# Nanobody variants against Listeria accessory gene regulator protein A

Target, accessory gene regulator protein A from Listeria: MNIFLIEDDFLHREFIENGILTSTQKLGIISEMHTISNIPAFIEQLEKVPVMDNDIYFLDIDLKEILSGIDIAELIRRKNPHCYLYFITAFENKGIEIINRQILPSGYLTKNPDNLDSISEQLLSTFKTIQEKEMQKALTGDIVLKNGSERVFLRKKDIVFIQTLKGSKNYSEINCKNRSLFVRYPISVLKELFEETNFYTNLKSFIINTNEITLIDRKLGIIHFDYGYELYASKKIIDKLLKHLNS

Starting nanobody, numbered sequentially along the chain: AVQLQASGGGFVQPGGSLRLSCAASGFTRSNTNIGWFRQAPGKEREFVSYIITGDGNTYYEDSVKGRFTISRDNSKNTVYLQMNSLRAEDTATYYCAAGRVSDTDDKYYDYWGQGTQVTVSS

Computed backbone of the complex, before any changes:
Amino acid sequence: MNIFLIEDDFLHREFIENGILTSTQKLGIISEMHTISNIPAFIEQLEKVPVMDNDIYFLDIDLKEILSGIDIAELIRRKNPHCYLYFITAFENKGIEIINRQILPSGYLTKNPDNLDSISEQLLSTFKTIQEKEMQKALTGDIVLKNGSERVFLRKKDIVFIQTLKGSKNYSEINCKNRSLFVRYPISVLKELFEETNFYTNLKSFIINTNEITLIDRKLGIIHFDYGYELYASKKIIDKLLKHLNS
Amino acid sequence: AVQLQASGGGFVQPGGSLRLSCAASGFTRSNTNIGWFRQAPGKEREFVSYIITGDGNTYYEDSVKGRFTISRDNSKNTVYLQMNSLRAEDTATYYCAAGRVSDTDDKYYDYWGQGTQVTVSS
Repeated sequence: MNIFLIEDDFLHREFIENGILTSTQKLGIISEMHTISNIPAFIEQLEKVPVMDNDIYFLDIDLKEILSGIDIAELIRRKNPHCYLYFITAFENKGIEIINRQILPSGYLTKNPDNLDSISEQLLSTFKTIQEKEMQKALTGDIVLKNGSERVFLRKKDIVFIQTLKGSKNYSEINCKNRSLFVRYPISVLKELFEETNFYTNLKSFIINTNEITLIDRKLGIIHFDYGYELYASKKIIDKLLKHLNS
Repeated sequence: AVQLQASGGGFVQPGGSLRLSCAASGFTRSNTNIGWFRQAPGKEREFVSYIITGDGNTYYEDSVKGRFTISRDNSKNTVYLQMNSLRAEDTATYYCAAGRVSDTDDKYYDYWGQGTQVTVSS
């Protein structure tokens, strides 16, 4: 899961970051924390990189920028109506504007200037709610993996391809649209999760999302995907894949 | 709909040059295989060259290496085949084709343009 924090106050940002880290560690949630310090660059990135359904955004409403936290939330919601959006605010006087702009936030967190520790309890409760929702999604074809004491939450549609980690048969590299991660699962075990799907699993070392293939260079032995991914494969592997794609 | 329009054919003396153009439209993906094939009367269609539009990778049939150059104009979505040092055996109808698989076998190309005639004669 990717977690984005958009907060320009240095002290508030550190407090919220620590609360997020504590909450994800306590719940065993595998995540990548992205603290946004350059809002114009972040907005430019939004136009180029997909927003995933399990991405989590924490937005301060009162940013000291040309765009408010509400403006940024509207941009994110245009990209993905299902991602988690939370506002963090000292005041709750913006609720009518947020409703009228149809941002549909997942919730609000209140900063109490007299007791900043209260945000930590709200963050823990928020991540418990997110975790419960992600566990329910597993019943609809999403994937939950145990990776040590931690849980990895994945959607099949976000996976581009999976390969065996070279030199370690017990590990697989899962290459998603916006990140790559390693799991302590042999690829043979992971293949069972993709039965009766569009994924091609009849390769010794690969699981390929066939919907994400943009082009196959048979002469050069390259399977092309979007998102900067290329997979080099033997002619034999490519011909097996092509036979499957043509059936 | 995917559409391909080949142009630029004509008559040329041996040793001369021609530049063929393939205007491509209707592709929904950023990376496409565009290829040139040719067919002389009474002969089978044969591969000439391909380009992958996203990364610019190219491949050439051995008989045209060093004489023909395939390229792409990103601003106009057009693929070119620059043909230099032309020989009588280069006389053929030239076709451009597109597909999601890059190969020399024409069965991997799903979309074909109308041909343009190249005649190399003294």

All structures and effects on binding are computational predictions, and none has been measured.

## Step 1: Y108→S

Y108, in the nanobody's CDR3, lies against target R218. Replacing it with serine is disfavored by the calculation, and the parent sequence is kept. The variant has no reliably modelled binding mode, possibly because serine cannot replace the broad surface that the ring offers the arginine.

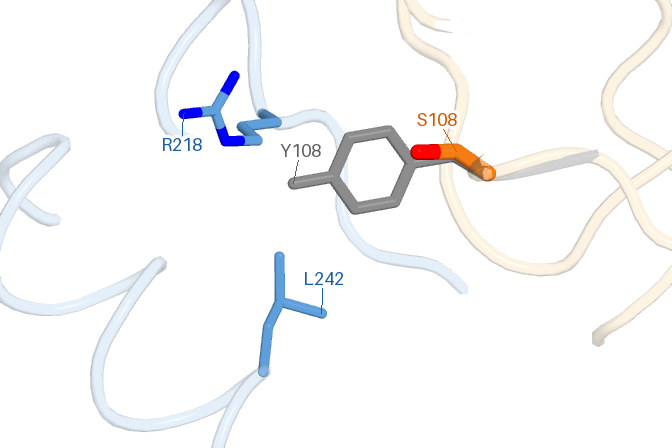
Y108→S laid onto the parent pose near target R218 and L242, with the old side chain gray, the new one orange and target residues blue. The close-ups each come from a single predicted structure, whose polar contacts are dashed; the discussion ignores those that don't recur across predictions.

## Step 2: V101→M

V101 in CDR3 makes a hydrophobic contact with L242 on a target helix. Methionine reduces predicted binding and is not retained. No dependable pose emerges, but the longer side chain may fit poorly in a space suited to compact valine.

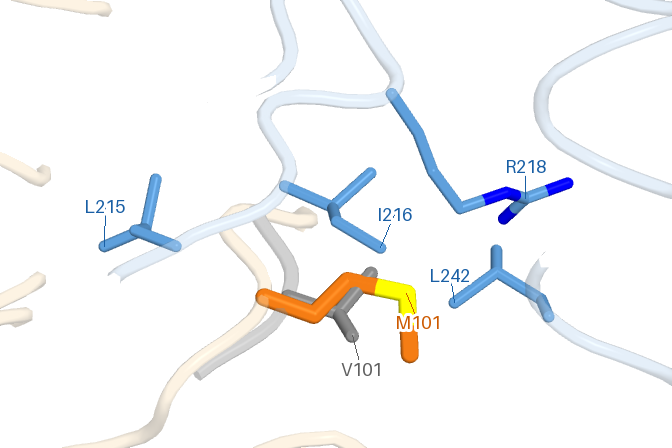
V101→M with target L215, I216, R218 and L242.

## Step 3: V101→E

The same valine, resting on target L242, now becomes glutamate. This variant ranks worse, so valine stays. Its placement is uncertain, though a longer, charged side chain would plausibly be costly beside a leucine.

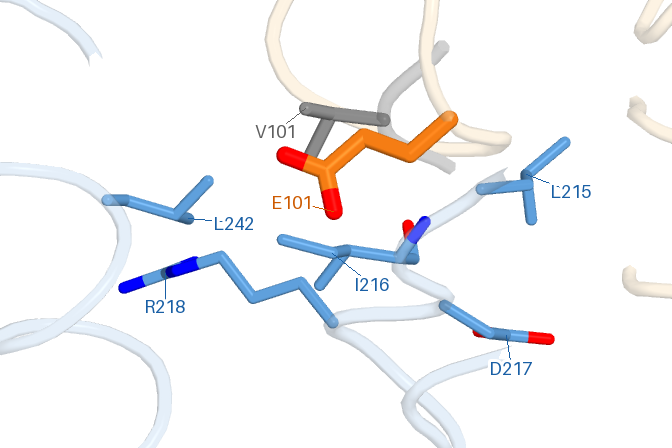
V101→E superimposed on the parent pose, with target L215 to R218 and L242.

## Step 4: S102→R

S102 in CDR3 forms main-chain hydrogen bonds with target I216 and R218 and touches D217. With arginine, predicted binding is essentially unchanged, and the parent sequence stands.

R102 forms a salt bridge with target D217 and contacts L215, keeping the backbone bond to I216 but not to R218. Nanobody S30 and R100 gain hydrogen bonds to target D226 and the T210 backbone, respectively. However, nanobody Y50 loses its hold on D217 and K219, and I52 separates from D217. The gains and losses may cancel.

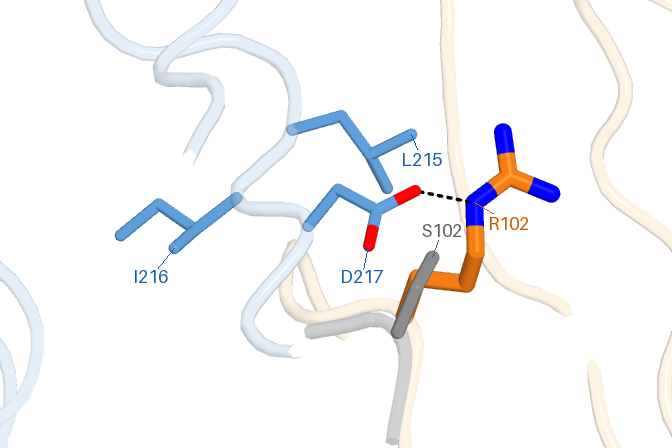
S102→R with target L215, I216 and D217.

## Step 5: N33→A

N33 in CDR1 only grazes target L215. Alanine is predicted to be advantageous and enters the parent sequence. A33 has the same marginal contact, so the contacts do not explain the gain.

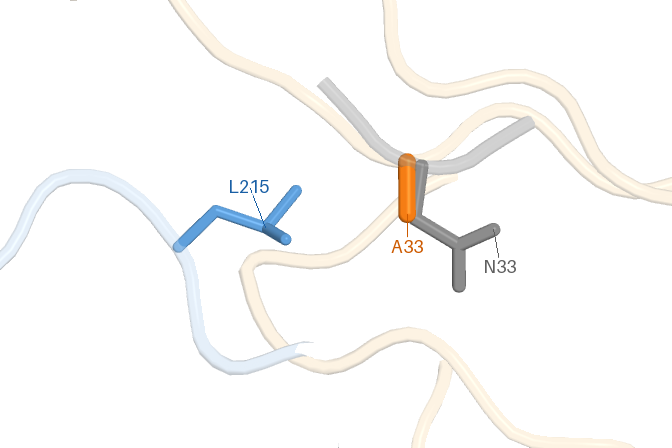
N33→A beside target L215.

## Step 6: R100→L

The backbone of CDR3 residue R100 hydrogen-bonds to that of target I216. Predicted binding is improved with leucine, which is carried forward alongside A33.

L100 preserves that bond, while nanobody Y50 gains packing against target D217 and S102 adds a main-chain bond to target K219. Exchanging a long, charged side chain for a nonpolar one may help the loop settle along the target strand.

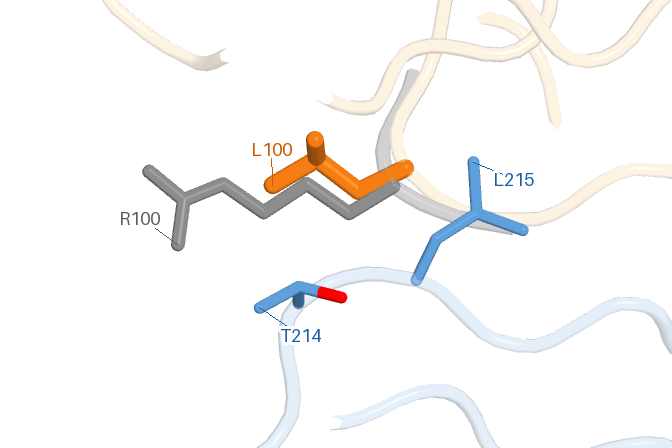
R100→L with target T214 and L215.

## Step 7: Y59→D

Y59 in CDR2 rests against the target loop residues K219 and L220. Aspartate is predicted to weaken binding and is set aside.

D59 forms a salt bridge with K219 but no longer reaches L220. Nanobody Y50 loses its hydrogen bond and packing with target D217, nanobody D55 comes close to that same acid, and N31 loses a hydrogen bond to target T214. The new ion pair apparently cannot offset the lost contacts and added repulsion.

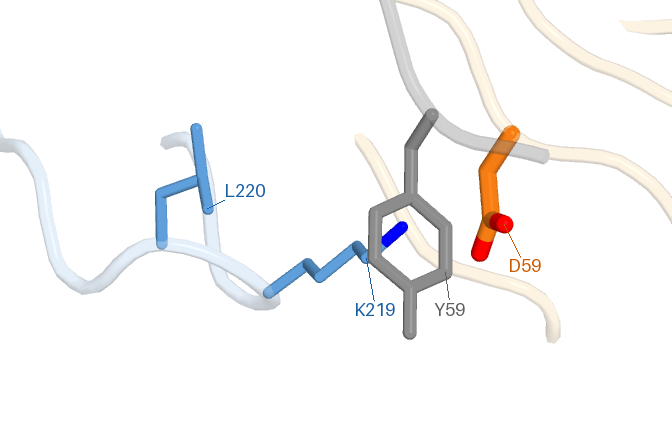
Y59→D with target K219 and L220.

## Step 8: I52→W

I52 in CDR2 contacts L215 and D217 on the target strand. Tryptophan is strongly disfavored by the calculation, and isoleucine is kept. The complex cannot be modelled with confidence, perhaps because the indole is too bulky for this position.

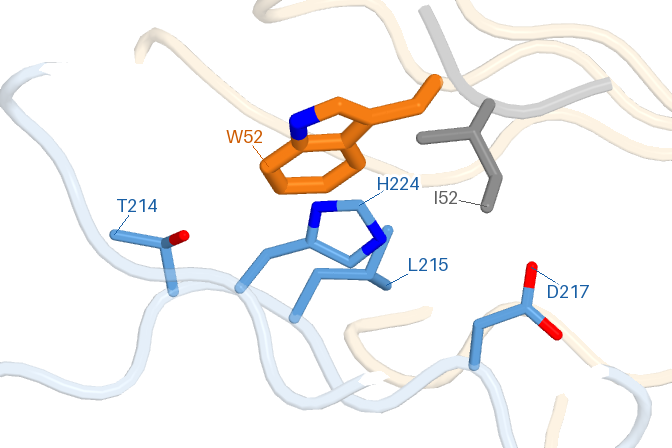
I52→W with target T214, L215, D217 and H224.

## Step 9: S102→R

Arginine is tried again, now with A33 and L100 present. Here S102 makes backbone bonds to target I216, R218 and K219, and both touches and hydrogen-bonds to D217. The variant ranks far worse and is dropped.

No reliable pose is obtained. A loop seated more closely on the target may have lost the freedom to accommodate arginine, which would explain the difference from step 4.

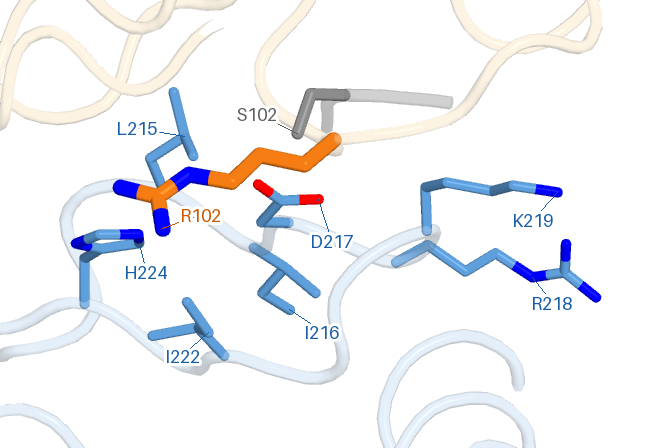
S102→R laid onto the parent pose, with target L215 to K219, I222 and H224.

## Step 10: Y108→S

In the current parent sequence, Y108 hydrogen-bonds to target R218 as well as lying against it. Serine is predicted to be severely damaging, so tyrosine remains.

S108 makes no persistent target contact, and the bonds from nanobody N31 to target T214 and from S102 to target K219 disappear. Nanobody D55 and N57 gain contacts with target H224 and L220, respectively, apparently without compensating. The tyrosine may help position CDR3 as a whole.

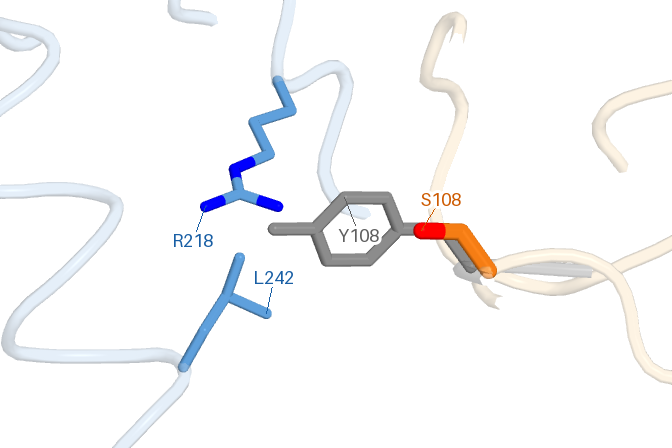
Y108→S with target R218 and L242.

## Step 11: Y108→D

Aspartate replaces the same tyrosine, removing the ring and hydroxyl that engage target R218. Predicted binding is greatly reduced, and the mutation is not kept. Although an acid could in principle pair with arginine, no trustworthy pose results, suggesting that charge cannot substitute for the ring's reach and surface.

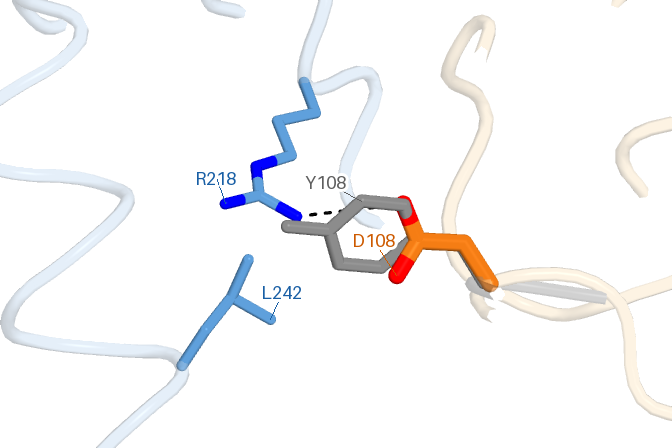
Y108→D with target R218 and L242.

## Step 12: N57→D

N57 in CDR2 makes only glancing contact with target I222. Aspartate is predicted to be tolerated, with no clear gain, and the parent sequence stays. D57 sits near the like-charged target E230, a repulsion that solvent may soften at the edge of the interface.

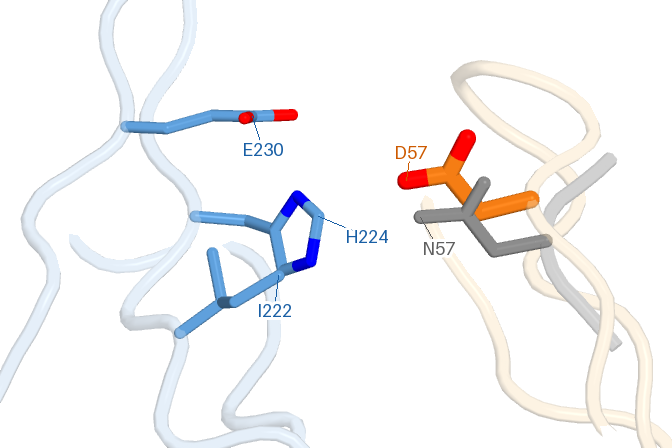
N57→D with target I222, H224 and E230.

## Step 13: V101→T

V101, still against target L242, is changed to threonine. The variant ranks about the same and is not adopted. T101 maintains the L242 contact. Threonine shares valine's small, branched shape, unlike methionine or glutamate, so shape seems to matter more here than strict hydrophobicity.

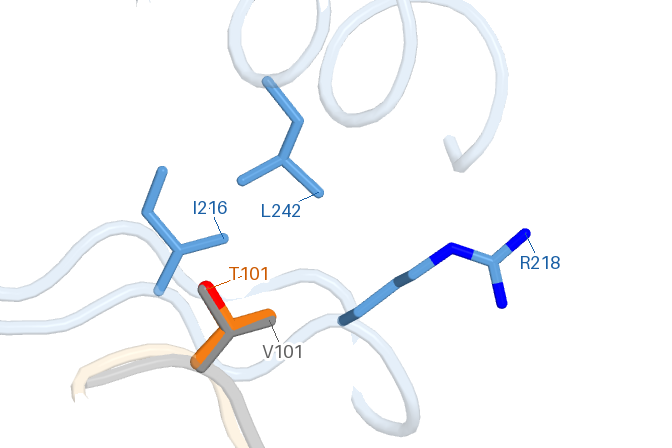
V101→T with target I216, R218 and L242.

## Step 14: S102→A

S102 bonds through its backbone to target I216, R218 and K219, and also contacts and hydrogen-bonds to D217. Alanine is favored by the calculation and joins the parent sequence.

A102 gives up the hydrogen bond to D217 but retains the packing and the backbone bonds. Together with the arginine variants, this suggests that small size matters and the hydroxyl is dispensable, although no new contact accounts for the improvement.

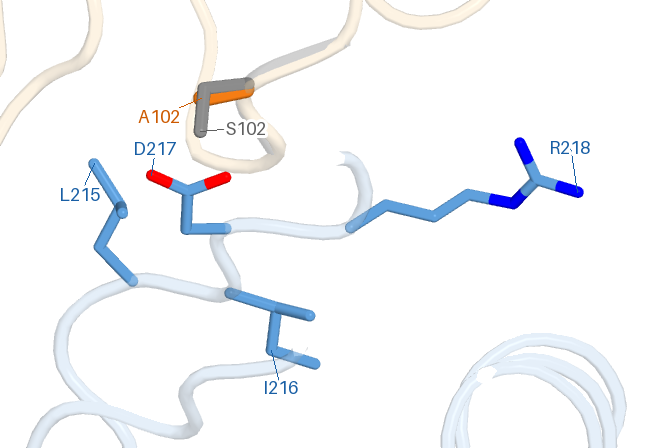
S102→A with target L215, I216, D217 and R218.

## Step 15: Y108→Q

With A102 in place, Y108 still lies against target R218 and hydrogen-bonds to it. Glutamine is predicted to weaken binding and is not carried forward.

Q108 has no lasting target contact, and A102 loses its backbone bond to target K219, while nanobody N57 gains contact with target L220. A flexible polar side chain seems unable to brace the loop as tyrosine does.

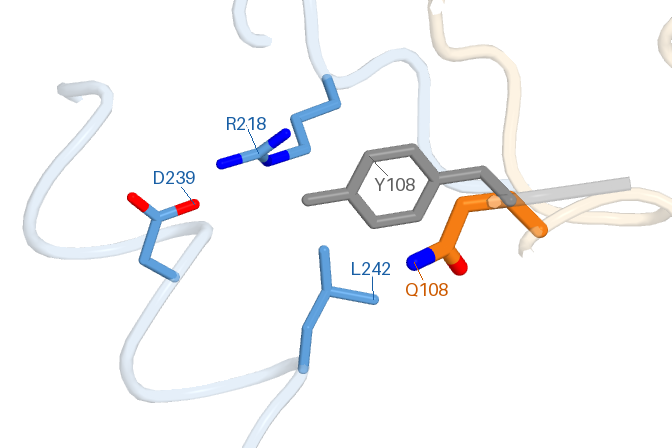
Y108→Q with target R218, D239 and L242.

## Final design: N33→A/R100→L/S102→A

The best design carries N33→A/R100→L/S102→A. It ranks far better than the starting nanobody, and its interface is predicted with confidence.

Final sequence: AVQLQASGGGFVQPGGSLRLSCAASGFTRSNTAIGWFRQAPGKEREFVSYIITGDGNTYYEDSVKGRFTISRDNSKNTVYLQMNSLRAEDTATYYCAAGLVADTDDKYYDYWGQGTQVTVSS

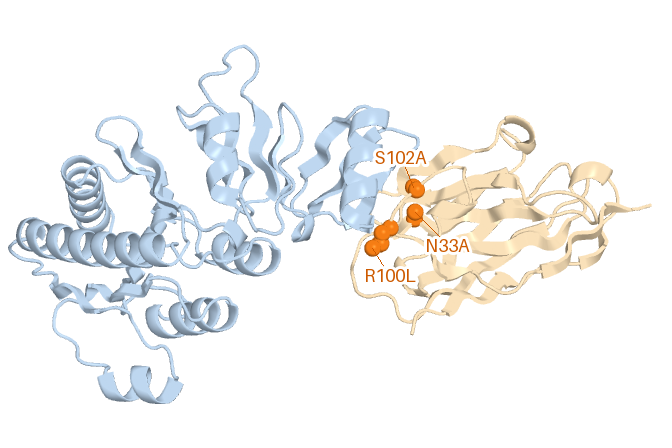
The final complex, with the target pale blue, the nanobody pale orange and side chains that differ from the start as orange spheres.

The predictions favor a CDR3 whose backbone pairs with the target segment from I216 to K219 through nanobody positions 100 and 102. Leucine is preferred to arginine at 100, and alanine to serine at 102. Position 101 suits a compact, branched residue, valine or threonine, against target L242. Target R218 is held by a salt bridge from D103 and by Y108, which outranks every replacement tried, while T104 touches target K219.

In CDR2, the favored arrangement has Y50 hydrogen-bonded to target D217, a medium-sized aliphatic residue at 52 against target L215, and tyrosine at 59 across target K219 and L220. In CDR1, N31 contacts target L215, and alanine is preferred to asparagine at 33.

The calculations argue against tryptophan at nanobody position 52, long side chains at 101, and arginine at 102 once A33 and L100 are present. They also disfavor trading the tyrosine at 59 or 108 for aspartate, even with a basic target residue close by.